# Fitting a nanobody to threonylcarbamoyl-AMP synthase

How does a protein grip a surface that is partly oily and partly polar? This largely helical site on a gammaproteobacterial threonylcarbamoyl-AMP synthase mixes hydrophobic side chains with serines, amides and acids. Covering the hydrophobic groups is generally favorable, but burying a polar group means replacing the hydrogen bonds it makes with water.

Target sequence: MGNLELNTAIDFLNQGKLVAYPTEAVWGIGCDPFNQSAVRKILAIKQRPAKKGLILVAADISQISDLVSSLTLAQLELLNSTWPGPTTWLIPDERDLYPAWVKGEHASIAIRVSAHPLIQSLCERFGRPIVSTSANASGQTEIRSQSMVEQQFADNIDYILPGHIGEQRSPSQIRDLISGDILR

Starting nanobody: EVQLVESGGGVVQPGGSLRLSCAASGFTFSKSAMSWVRQAPGKGPEWVSSISSRRGFTLYADSVKGRFTISRDNSKNTLYLQMNSLRPEDTALYYCARDPKNRFIPLDLEDALHSSQGTLVTVSS

A model of the two together, with the target as the first chain:
Amino acid sequence: MGNLELNTAIDFLNQGKLVAYPTEAVWGIGCDPFNQSAVRKILAIKQRPAKKGLILVAADISQISDLVSSLTLAQLELLNSTWPGPTTWLIPDERDLYPAWVKGEHASIAIRVSAHPLIQSLCERFGRPIVSTSANASGQTEIRSQSMVEQQFADNIDYILPGHIGEQRSPSQIRDLISGDILR
Amino acid sequence: EVQLVESGGGVVQPGGSLRLSCAASGFTFSKSAMSWVRQAPGKGPEWVSSISSRRGFTLYADSVKGRFTISRDNSKNTLYLQMNSLRPEDTALYYCARDPKNRFIPLDLEDALHSSQGTLVTVSS
């Protein structure tokens, strides 16, 4: 991945614009989670109710240090057993570190530390977690190629970061940190 | 080949201090989370502390919290453990460790025991 393409994606993220990028399994759409207008655009593209919330992706645990600093060692070990990797955890956000427009009606934030090198580079360069949701319209099949993202989303997405999806067959598992339950 | 070489162990009285060092080579140290693991005589390995590759995020086992400080110098590829207010139960071989998948806390603590020689800390009255 060239520095030019990565820098371009970061410029768009910093401007509150939408970036498509490859993930472990499918192509995704992301934005700055702290830019409400950008998050609203993603929700509109997905036809997703704001109350359902969105998932964030991070490059490493240090990017969410304020969120995880109050967890017990047992809870941290549980996160650590799956990260970096394709597991999304619902983590209580008691200090309201993340915006309501990302969390929806939930008190927890959905977040993953990704093992995908491109996502790691993107989040490291951006300096914080990025919104991550699949690049597809509601009820449609997930997109697995760059050309299909270009075909279907050229008018809705401000930049498409070149790259290849990883080897996962399905989107990340979602687990609740408090209950341990697998939600999908 | 990954190499981790610990040093700085020794014999101290309770309440004393020691500073351990770990020289690392064979991998990109600045991109790796690093940990200290110890093994007391006759016991299994115990995770002591971890430090992230960037931003200085650290965690400590409850048994050492407030007494030990983990740090790193990425320009020297060196990991440190400052141990203060040492107690007899801190007597152990101390190993530095990294997780092959860059997990913040190493999943396989036994691997640390086989990856290096460790450095012996003895706290005796």
């Amino acid at each position: 991945m060239g520095n030019l393409e990565l820098n371009t994606a970061i410029d768009f993220l910093n401007q509150g614009k939408l970036v498509a990028y490859p993930t472990e399994a499918v192509w995704g759409i992301g934005c700055d989670p702290f830019n409400q207008s950008a998050v609203r655009k993603i929700l509109a593209i997905k036809q997703r109710p704001a109350k359902k919330g969105l998932i964030l992706v991070a490059a490493d645990i240090s990017q969410i240090s304020d969120l995880v600093s109050s967890l017990t060692l047992a809870q941290l070990e549980l996160l650590n057993s799956t990260w970096p990797g394709p597991t999304t955890w619902l983590i209580p956000d008691e200090r309201d570190l993340y915006p309501a427009w990302v969390k929806g009606e939930h008190a927890s934030i959905a977040i993953r530390v990704s093992a995908h090198p491109l996502i790691q580079s993107l989040c490291e360069r951006f300096g914080r977690p990025i919104v991550s949701t699949s690049a597809n319209a509601s009820g449609q099949t997930e997109i697995r190629s760059q050309s299909m993202v270009e075909q279907q989303f050229a008018d809705n997405i401000d930049y498409i970061l070149p790259g290849h999806i990883g080897e996962q067959r399905s989107p990340s598992q979602i687990r609740d940190l408090i209950s341990g339950d697998i939600l999908r | 080949e990954v190499q981790l070489v610990e040093s700085g162990g020794g014999v101290v009285q309770p309440g004393g201090s020691l500073r351990l060092s770990c020289a690392a080579s064979g991998f990109t140290f600045s991109k790796s989370a690093m940990s200290w693991v110890r093994q007391a005589p006759g016991k299994g390995p115990e995770w002591v502390s971890s430090i992230s590759s960037r931003r200085g995020f650290t965690l400590y086992a409850d048994s050492v919290k407030g007494r030990f400080t983990i740090s790193r110098d990425n320009s020297k590829n060196t990991l440190y453990l400052q141990m203060n207010s040492l107690r007899p139960e801190d007597t152990a071989l101390y190993y530095c460790a990294r997780d092959p998948k860059n997990r913040f806390i190493p999943l396989d603590l036994e691997d640390a025991l086989h990856s290096s020689q460790g450095t012996l800390v003895t706290v005796s009255s």

All structures and binding outcomes here are computed predictions, not laboratory measurements. Each design mutates the template, meaning the best nanobody so far. Residues are numbered sequentially along each chain, not by an antibody scheme.

## Design 1

Does isoleucine in place of Phe104 improve predicted affinity?

Yes, and this design becomes the template. In the binder's CDR3 loop, phenylalanine touches target Ile61 and hydrogen-bonds through its backbone to target Asn80. Isoleucine keeps these contacts and also packs against Asn80, suggesting that a compact, branched shape fits better. Elsewhere, binder Arg55 gains a hydrogen bond to target Ser62 and contact with Gln63, while binder Leu59 eases away from target Leu76.

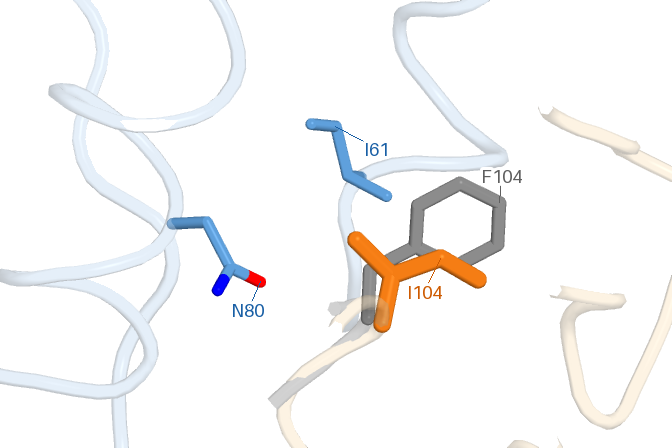
Isoleucine (orange) in place of Phe104 (gray), with target Ile61 and Asn80 in blue. Only one of the repeated predictions is pictured each time, with dashes for its possible hydrogen bonds; only those that persist from model to model count as bonds in the text.

## Design 2

Is glycine in place of Lys101 predicted to strengthen or weaken binding?

It is predicted to weaken it, so lysine stays. Either residue only grazes target Pro84, so the contacts do not explain the loss. Glycine may make CDR3 too flexible.

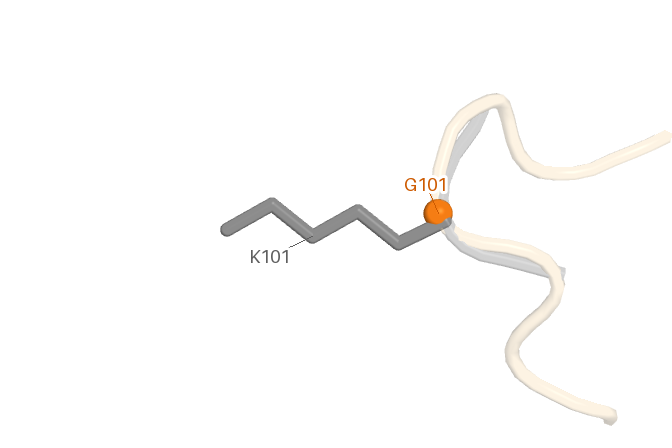
Glycine in place of Lys101, with no target residue close enough to draw.

## Design 3

Is arginine in place of Phe57 a neutral mutation?

No, it is predicted to be highly detrimental. This CDR2 phenylalanine lies against target Ile61, Ser62, Ser65 and Val68, whereas the variant cannot be placed reliably. A charge probably suits this partly hydrophobic patch poorly.

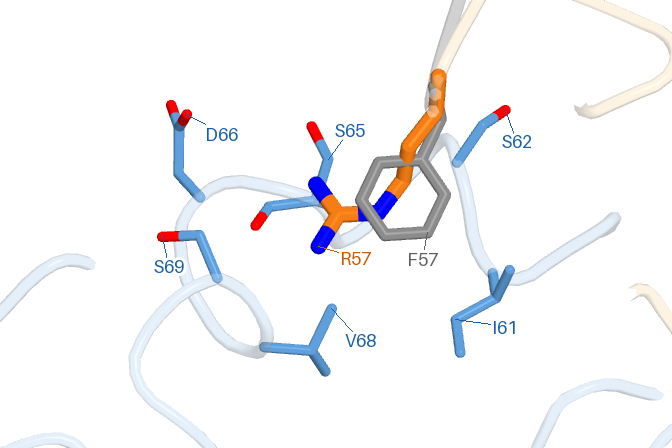
Arginine in place of Phe57, overlaid on the template's pose near target Ile61, Ser62, Ser65 and Val68.

## Design 4

Where does leucine in place of Ile105 land relative to the template?

Far below it in predicted binding. Isoleucine rests against target Asn80 and hydrogen-bonds to it through the backbone, but leucine yields no dependable complex. Since these side chains are isomers, the position of the branch seems to matter.

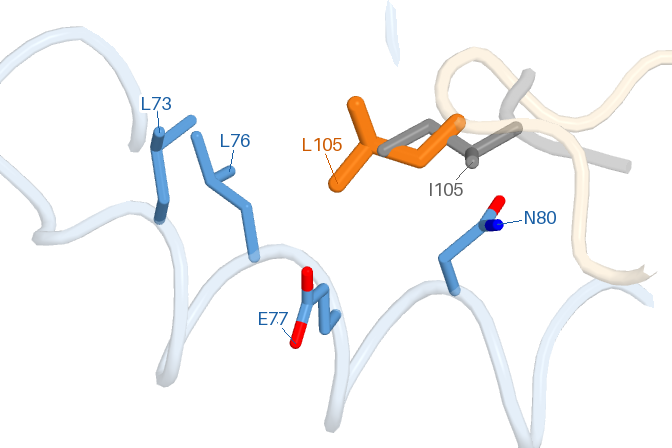
Leucine in place of Ile105, with target Leu73, Leu76, Glu77 and Asn80.

## Design 5

Does leucine in place of Phe57 improve affinity?

No, predicted affinity is about the same, and the template keeps phenylalanine. Leucine loses contact with target Val68 but still covers Ile61, Ser62 and Ser65. An aromatic ring appears unnecessary here.

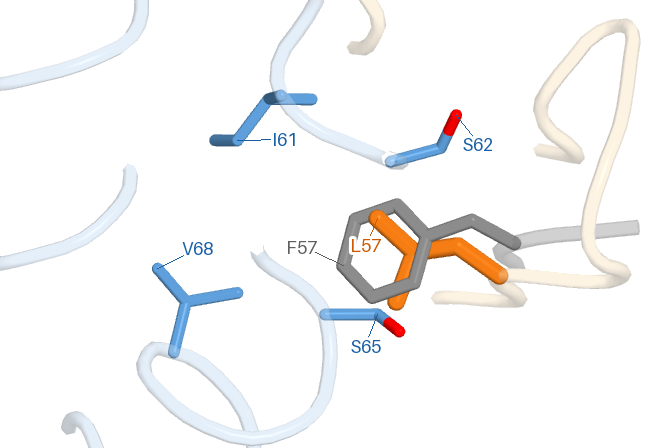
Leucine in place of Phe57, with target Ile61, Ser62, Ser65 and Val68.

## Design 6

Is asparagine in place of Arg103 expected to strengthen or weaken binding?

It is expected to weaken it greatly. This CDR3 arginine lies against target Asn80 and hydrogen-bonds to its backbone. With asparagine, the binder's placement becomes uncertain, perhaps because the shorter side chain cannot reach as far.

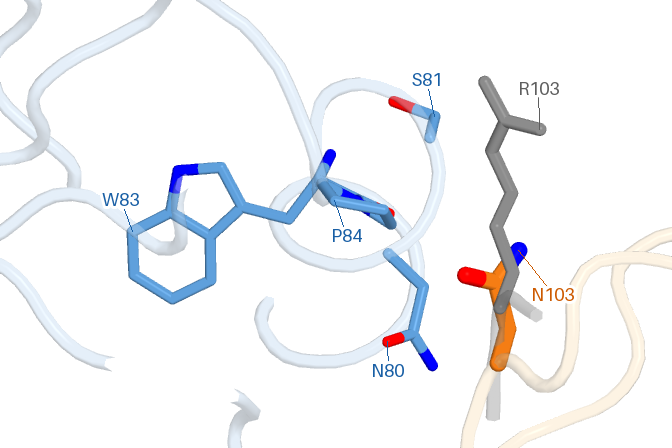
Asparagine in place of Arg103, with target Asn80, Ser81, Trp83 and Pro84.

## Design 7

Is it neutral to put histidine in place of Arg54 and serine in place of Phe57?

No, predicted binding falls steeply. In the template, Arg54 forms a salt bridge with target Glu124, and Phe57 covers the patch around target Ile61. The variant has no convincing bound arrangement. Lost charge, lost hydrophobic bulk or both could be responsible.

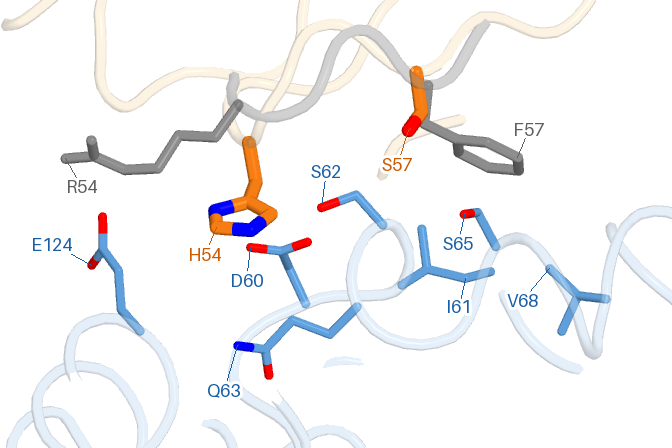
Histidine in place of Arg54 and serine in place of Phe57, overlaid on the template's pose near target Asp60, Ile61, Val68 and Glu124.

## Design 8

Where does threonine in place of Leu59 rank against the template?

Far below it in predicted binding. Leucine, at the edge of CDR2, only brushes target Leu76, yet the variant has no reliable placement. So slight a contact does not account for the drop; leucine may support the binder's own surface.

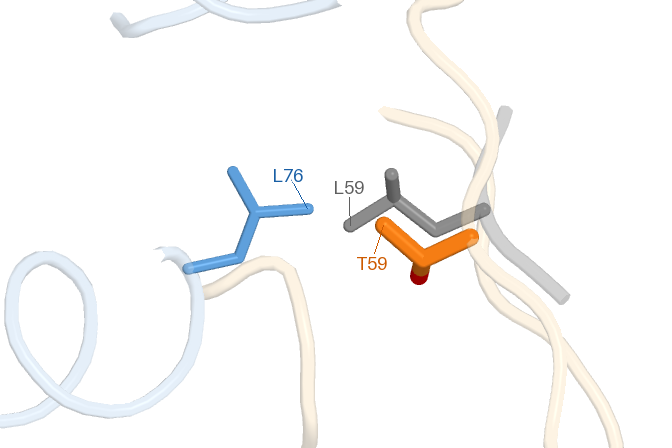
Threonine in place of Leu59, with target Leu76.

## Design 9

Does asparagine in place of Leu107 raise affinity?

No, predicted affinity drops sharply. This CDR3 leucine sits lightly against target Asn80 and Ser81, and asparagine leaves the complex uncertain. The hydrophobic side chain may help organize the loop, which target contacts alone would not reveal.

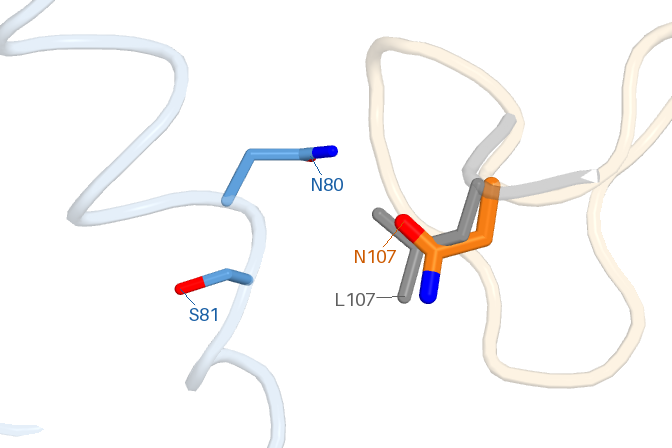
Asparagine in place of Leu107, with target Asn80 and Ser81.

## Design 10

Does glycine in place of Arg103 strengthen or weaken predicted binding?

It weakens it severely. Glycine has no side chain to reproduce arginine's hold on target Asn80, and no trustworthy complex emerges. As in design 6, reach appears important.

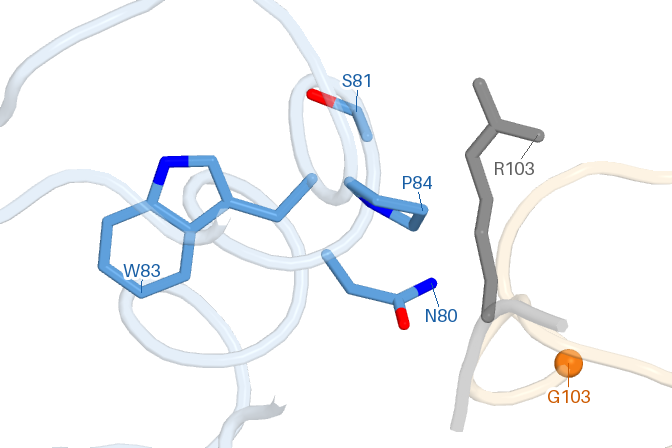
Glycine in place of Arg103, overlaid on the template's pose near target Asn80, Ser81, Trp83 and Pro84.

## Design 11

Is asparagine in place of Gly56 neutral for binding?

No, it is predicted to be beneficial, and it joins the template. Glycine makes no lasting target contact, whereas asparagine hydrogen-bonds to target Ser65 and the backbone of Ser62. Its amide plausibly gives these polar groups a suitable partner.

Other contacts shift too. Binder Lys101 settles against target Pro84, and binder Arg103 bonds to the backbone of target Trp83. Meanwhile, binder Arg54 loses its packing and salt bridge with target Glu124, and binder Arg55 its hydrogen bond to Ser62.

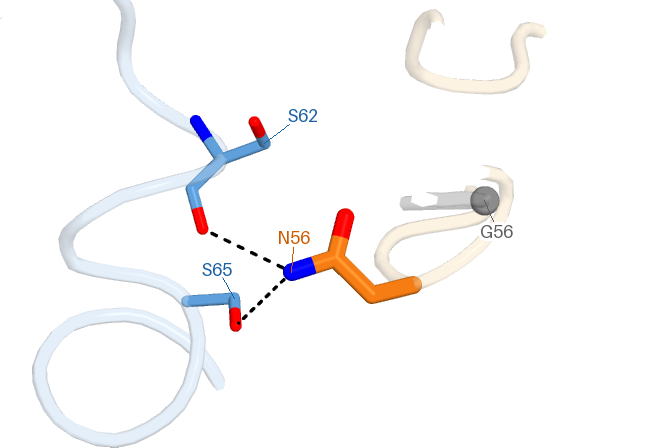
Asparagine in place of Gly56, with target Ser62 and Ser65.

## Design 12

Where does a design with leucine in place of Phe57 and isoleucine in place of Leu113 land?

Above the template in predicted binding, so both mutations carry forward. Phenylalanine here contacts target Ile61, Ser65, Val68 and Leu76, while leucine keeps only Ser65 and Val68. Binder position 113, late in CDR3, has no persistent target contact before or after. The contacts do not explain the gain, and because design 5 uses a different template, neither mutation can take sole credit.

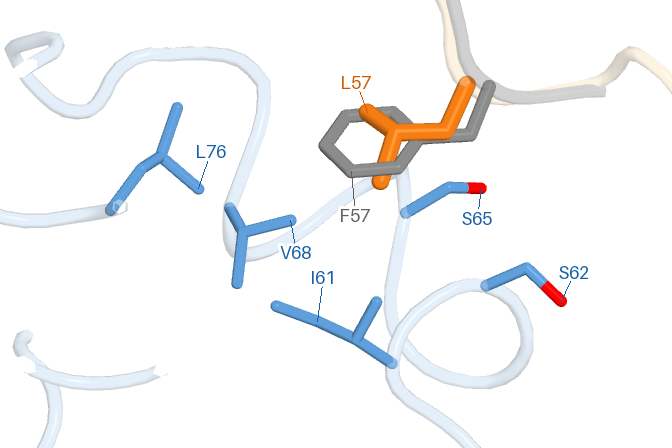
Leucine in place of Phe57, with target Ile61, Ser62, Ser65, Val68 and Leu76.

## Design 13

Does phenylalanine in place of Leu107 improve affinity?

No, predicted affinity is much lower. Leucine now packs against target Ser81, whereas phenylalanine finds no steady contact. Binder Arg103 gains packing against target Trp83 but loses its hydrogen bonds to the backbone of target Asn80 and Trp83. Taken with design 9, this suggests that the loop needs leucine's shape as well as its hydrophobicity.

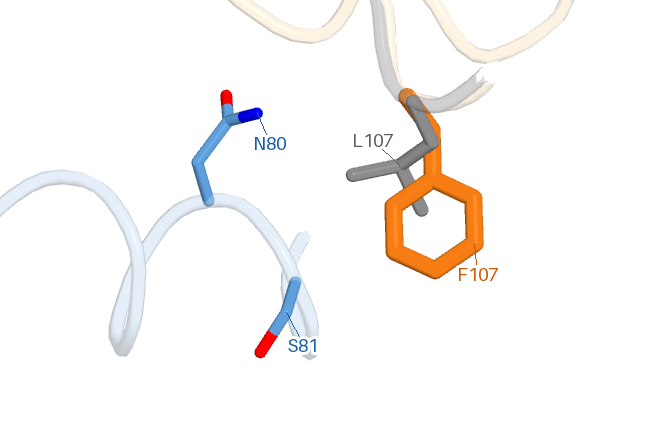
Phenylalanine in place of Leu107, with target Asn80 and Ser81.

## Design 14

Do lysine in place of Arg54 and asparagine in place of Leu57 strengthen or weaken binding?

Together they are predicted to weaken it greatly. The template's Arg54 now pairs with target Asp60, and its Leu57 touches target Ser65 and Val68. The variant cannot be positioned with confidence. Since lysine keeps the charge, polarity at position 57 is a plausible culprit, but neither mutation is tested alone.

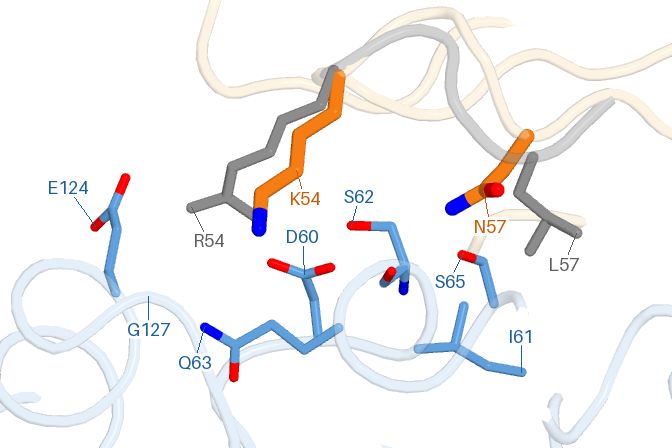
Lysine in place of Arg54 and asparagine in place of Leu57, overlaid on the template's pose near target Asp60, Ile61, Ser65 and Glu124.

## Design 15

Is tyrosine in place of Leu57 a neutral mutation?

No, predicted binding is far worse. Tyrosine retains leucine's contacts with target Ser65 and Val68 and adds Ile61 and Ser62, so lost contact is not the explanation. Because phenylalanine is tolerated in earlier templates, the hydroxyl may be costly to accommodate.

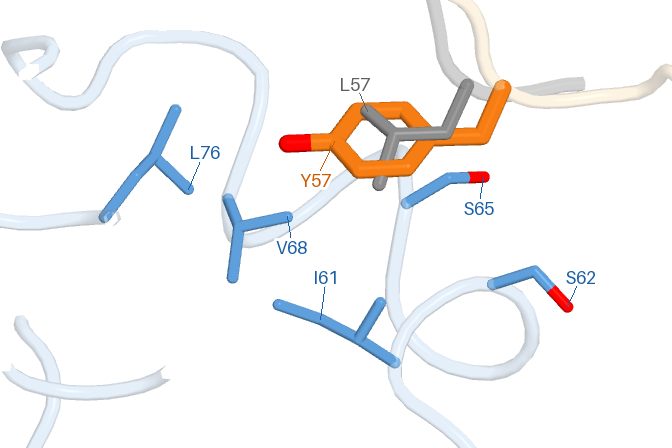
Tyrosine in place of Leu57, with target Ile61, Ser62, Ser65, Val68 and Leu76.

## Design 16

Where do glycine in place of Leu59 and lysine in place of Arg103 leave the binder?

Far below the template in predicted binding. The template's Leu59 skims target Leu76, and its Arg103 bonds to the backbone of target Asn80 and Trp83. The variant's bound position is unresolved. Lysine lacks arginine's broad hydrogen-bonding group and glycine removes bulk, so either could contribute.

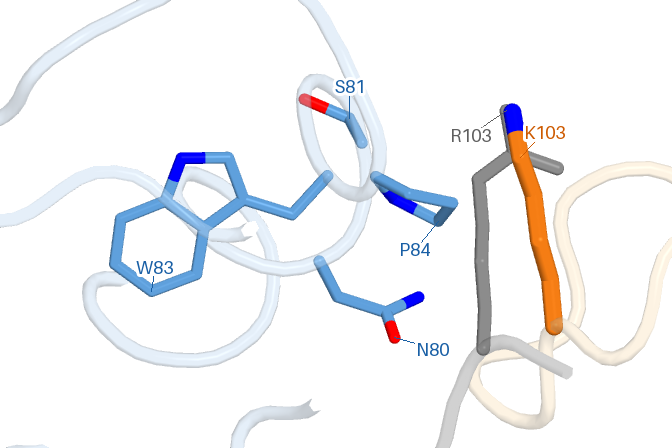
Lysine in place of Arg103, overlaid on the template's pose near target Asn80, Ser81, Trp83 and Pro84.

## Design 17

Does isoleucine in place of Arg103 increase affinity?

No, predicted affinity falls heavily, and no reliable complex emerges. A hydrocarbon side chain cannot replace arginine's hydrogen bonds to the backbone of target Asn80 and Trp83, so bulk alone seems insufficient.

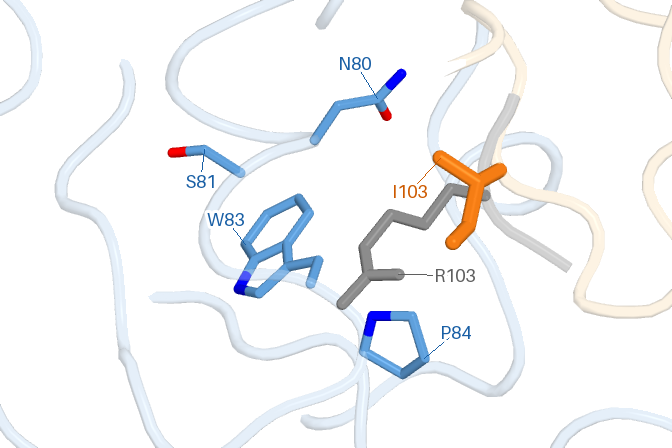
Isoleucine in place of Arg103, with target Asn80, Ser81, Trp83 and Pro84.

## Design 18

Does alanine in place of Lys31 strengthen or weaken binding?

Neither: predicted binding stays about level, and the template is retained. This CDR1 lysine only just reaches target Glu124. Alanine makes no steady contact, but binder Arg54 gains a salt bridge to that glutamate, possibly offsetting any loss.

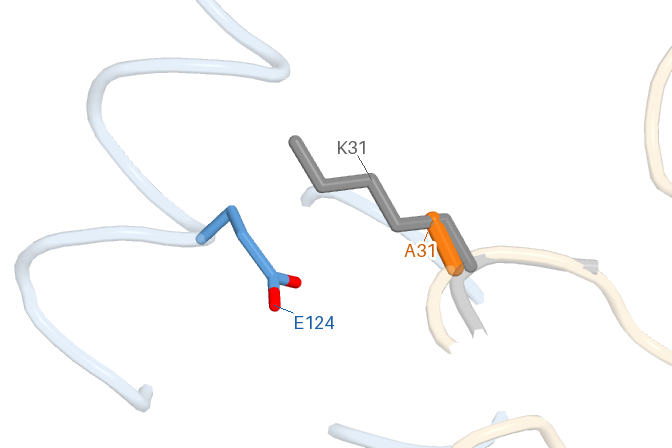
Alanine in place of Lys31, with target Glu124.

## What this target asks of a binder

Design 12 is the best overall, far ahead of the start in predicted binding and with a confidently modelled interface. It carries asparagine in place of Gly56, leucine in place of Phe57, and isoleucine in place of both Phe104 and Leu113.

Final sequence: EVQLVESGGGVVQPGGSLRLSCAASGFTFSKSAMSWVRQAPGKGPEWVSSISSRRNLTLYADSVKGRFTISRDNSKNTLYLQMNSLRPEDTALYYCARDPKNRIIPLDLEDAIHSSQGTLVTVSS

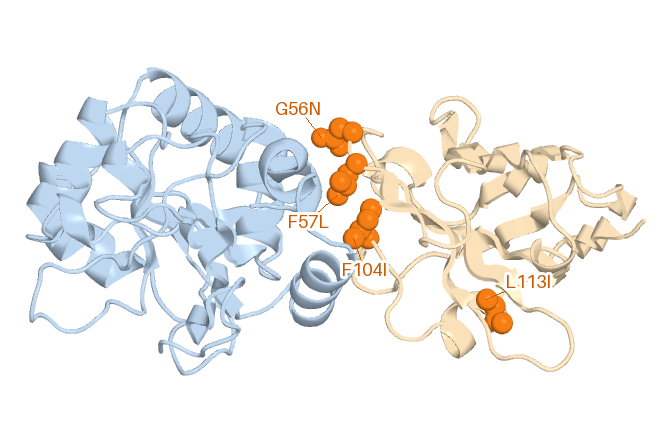
The final complex, with the target pale blue, the binder pale orange and side chains that differ from the start as orange spheres.

In the binder's CDR3, the predictions favor a hold centered on target Asn80. Arg103 supplies reach and hydrogen bonds to the target's backbone, while the branched Ile104 and Ile105 bond through their own backbones. Alongside them, binder Lys101 meets target Pro84, and binder Leu107 meets target Ser81.

In CDR2, they favor an amide at position 56 facing target Ser62 and Ser65, beside a nonpolar leucine or phenylalanine at 57. Binder Arg54 pairs with a target acid, and the binder's framework Trp47 rests on target Leu73, though neither contribution is tested separately.

The predictions argue against polar or charged groups at binder position 57, replacing Arg103, and glycine at 101. They also discourage reshaping Ile105, Leu107 or Leu59, since even a side chain with little target contact can prove hard to replace.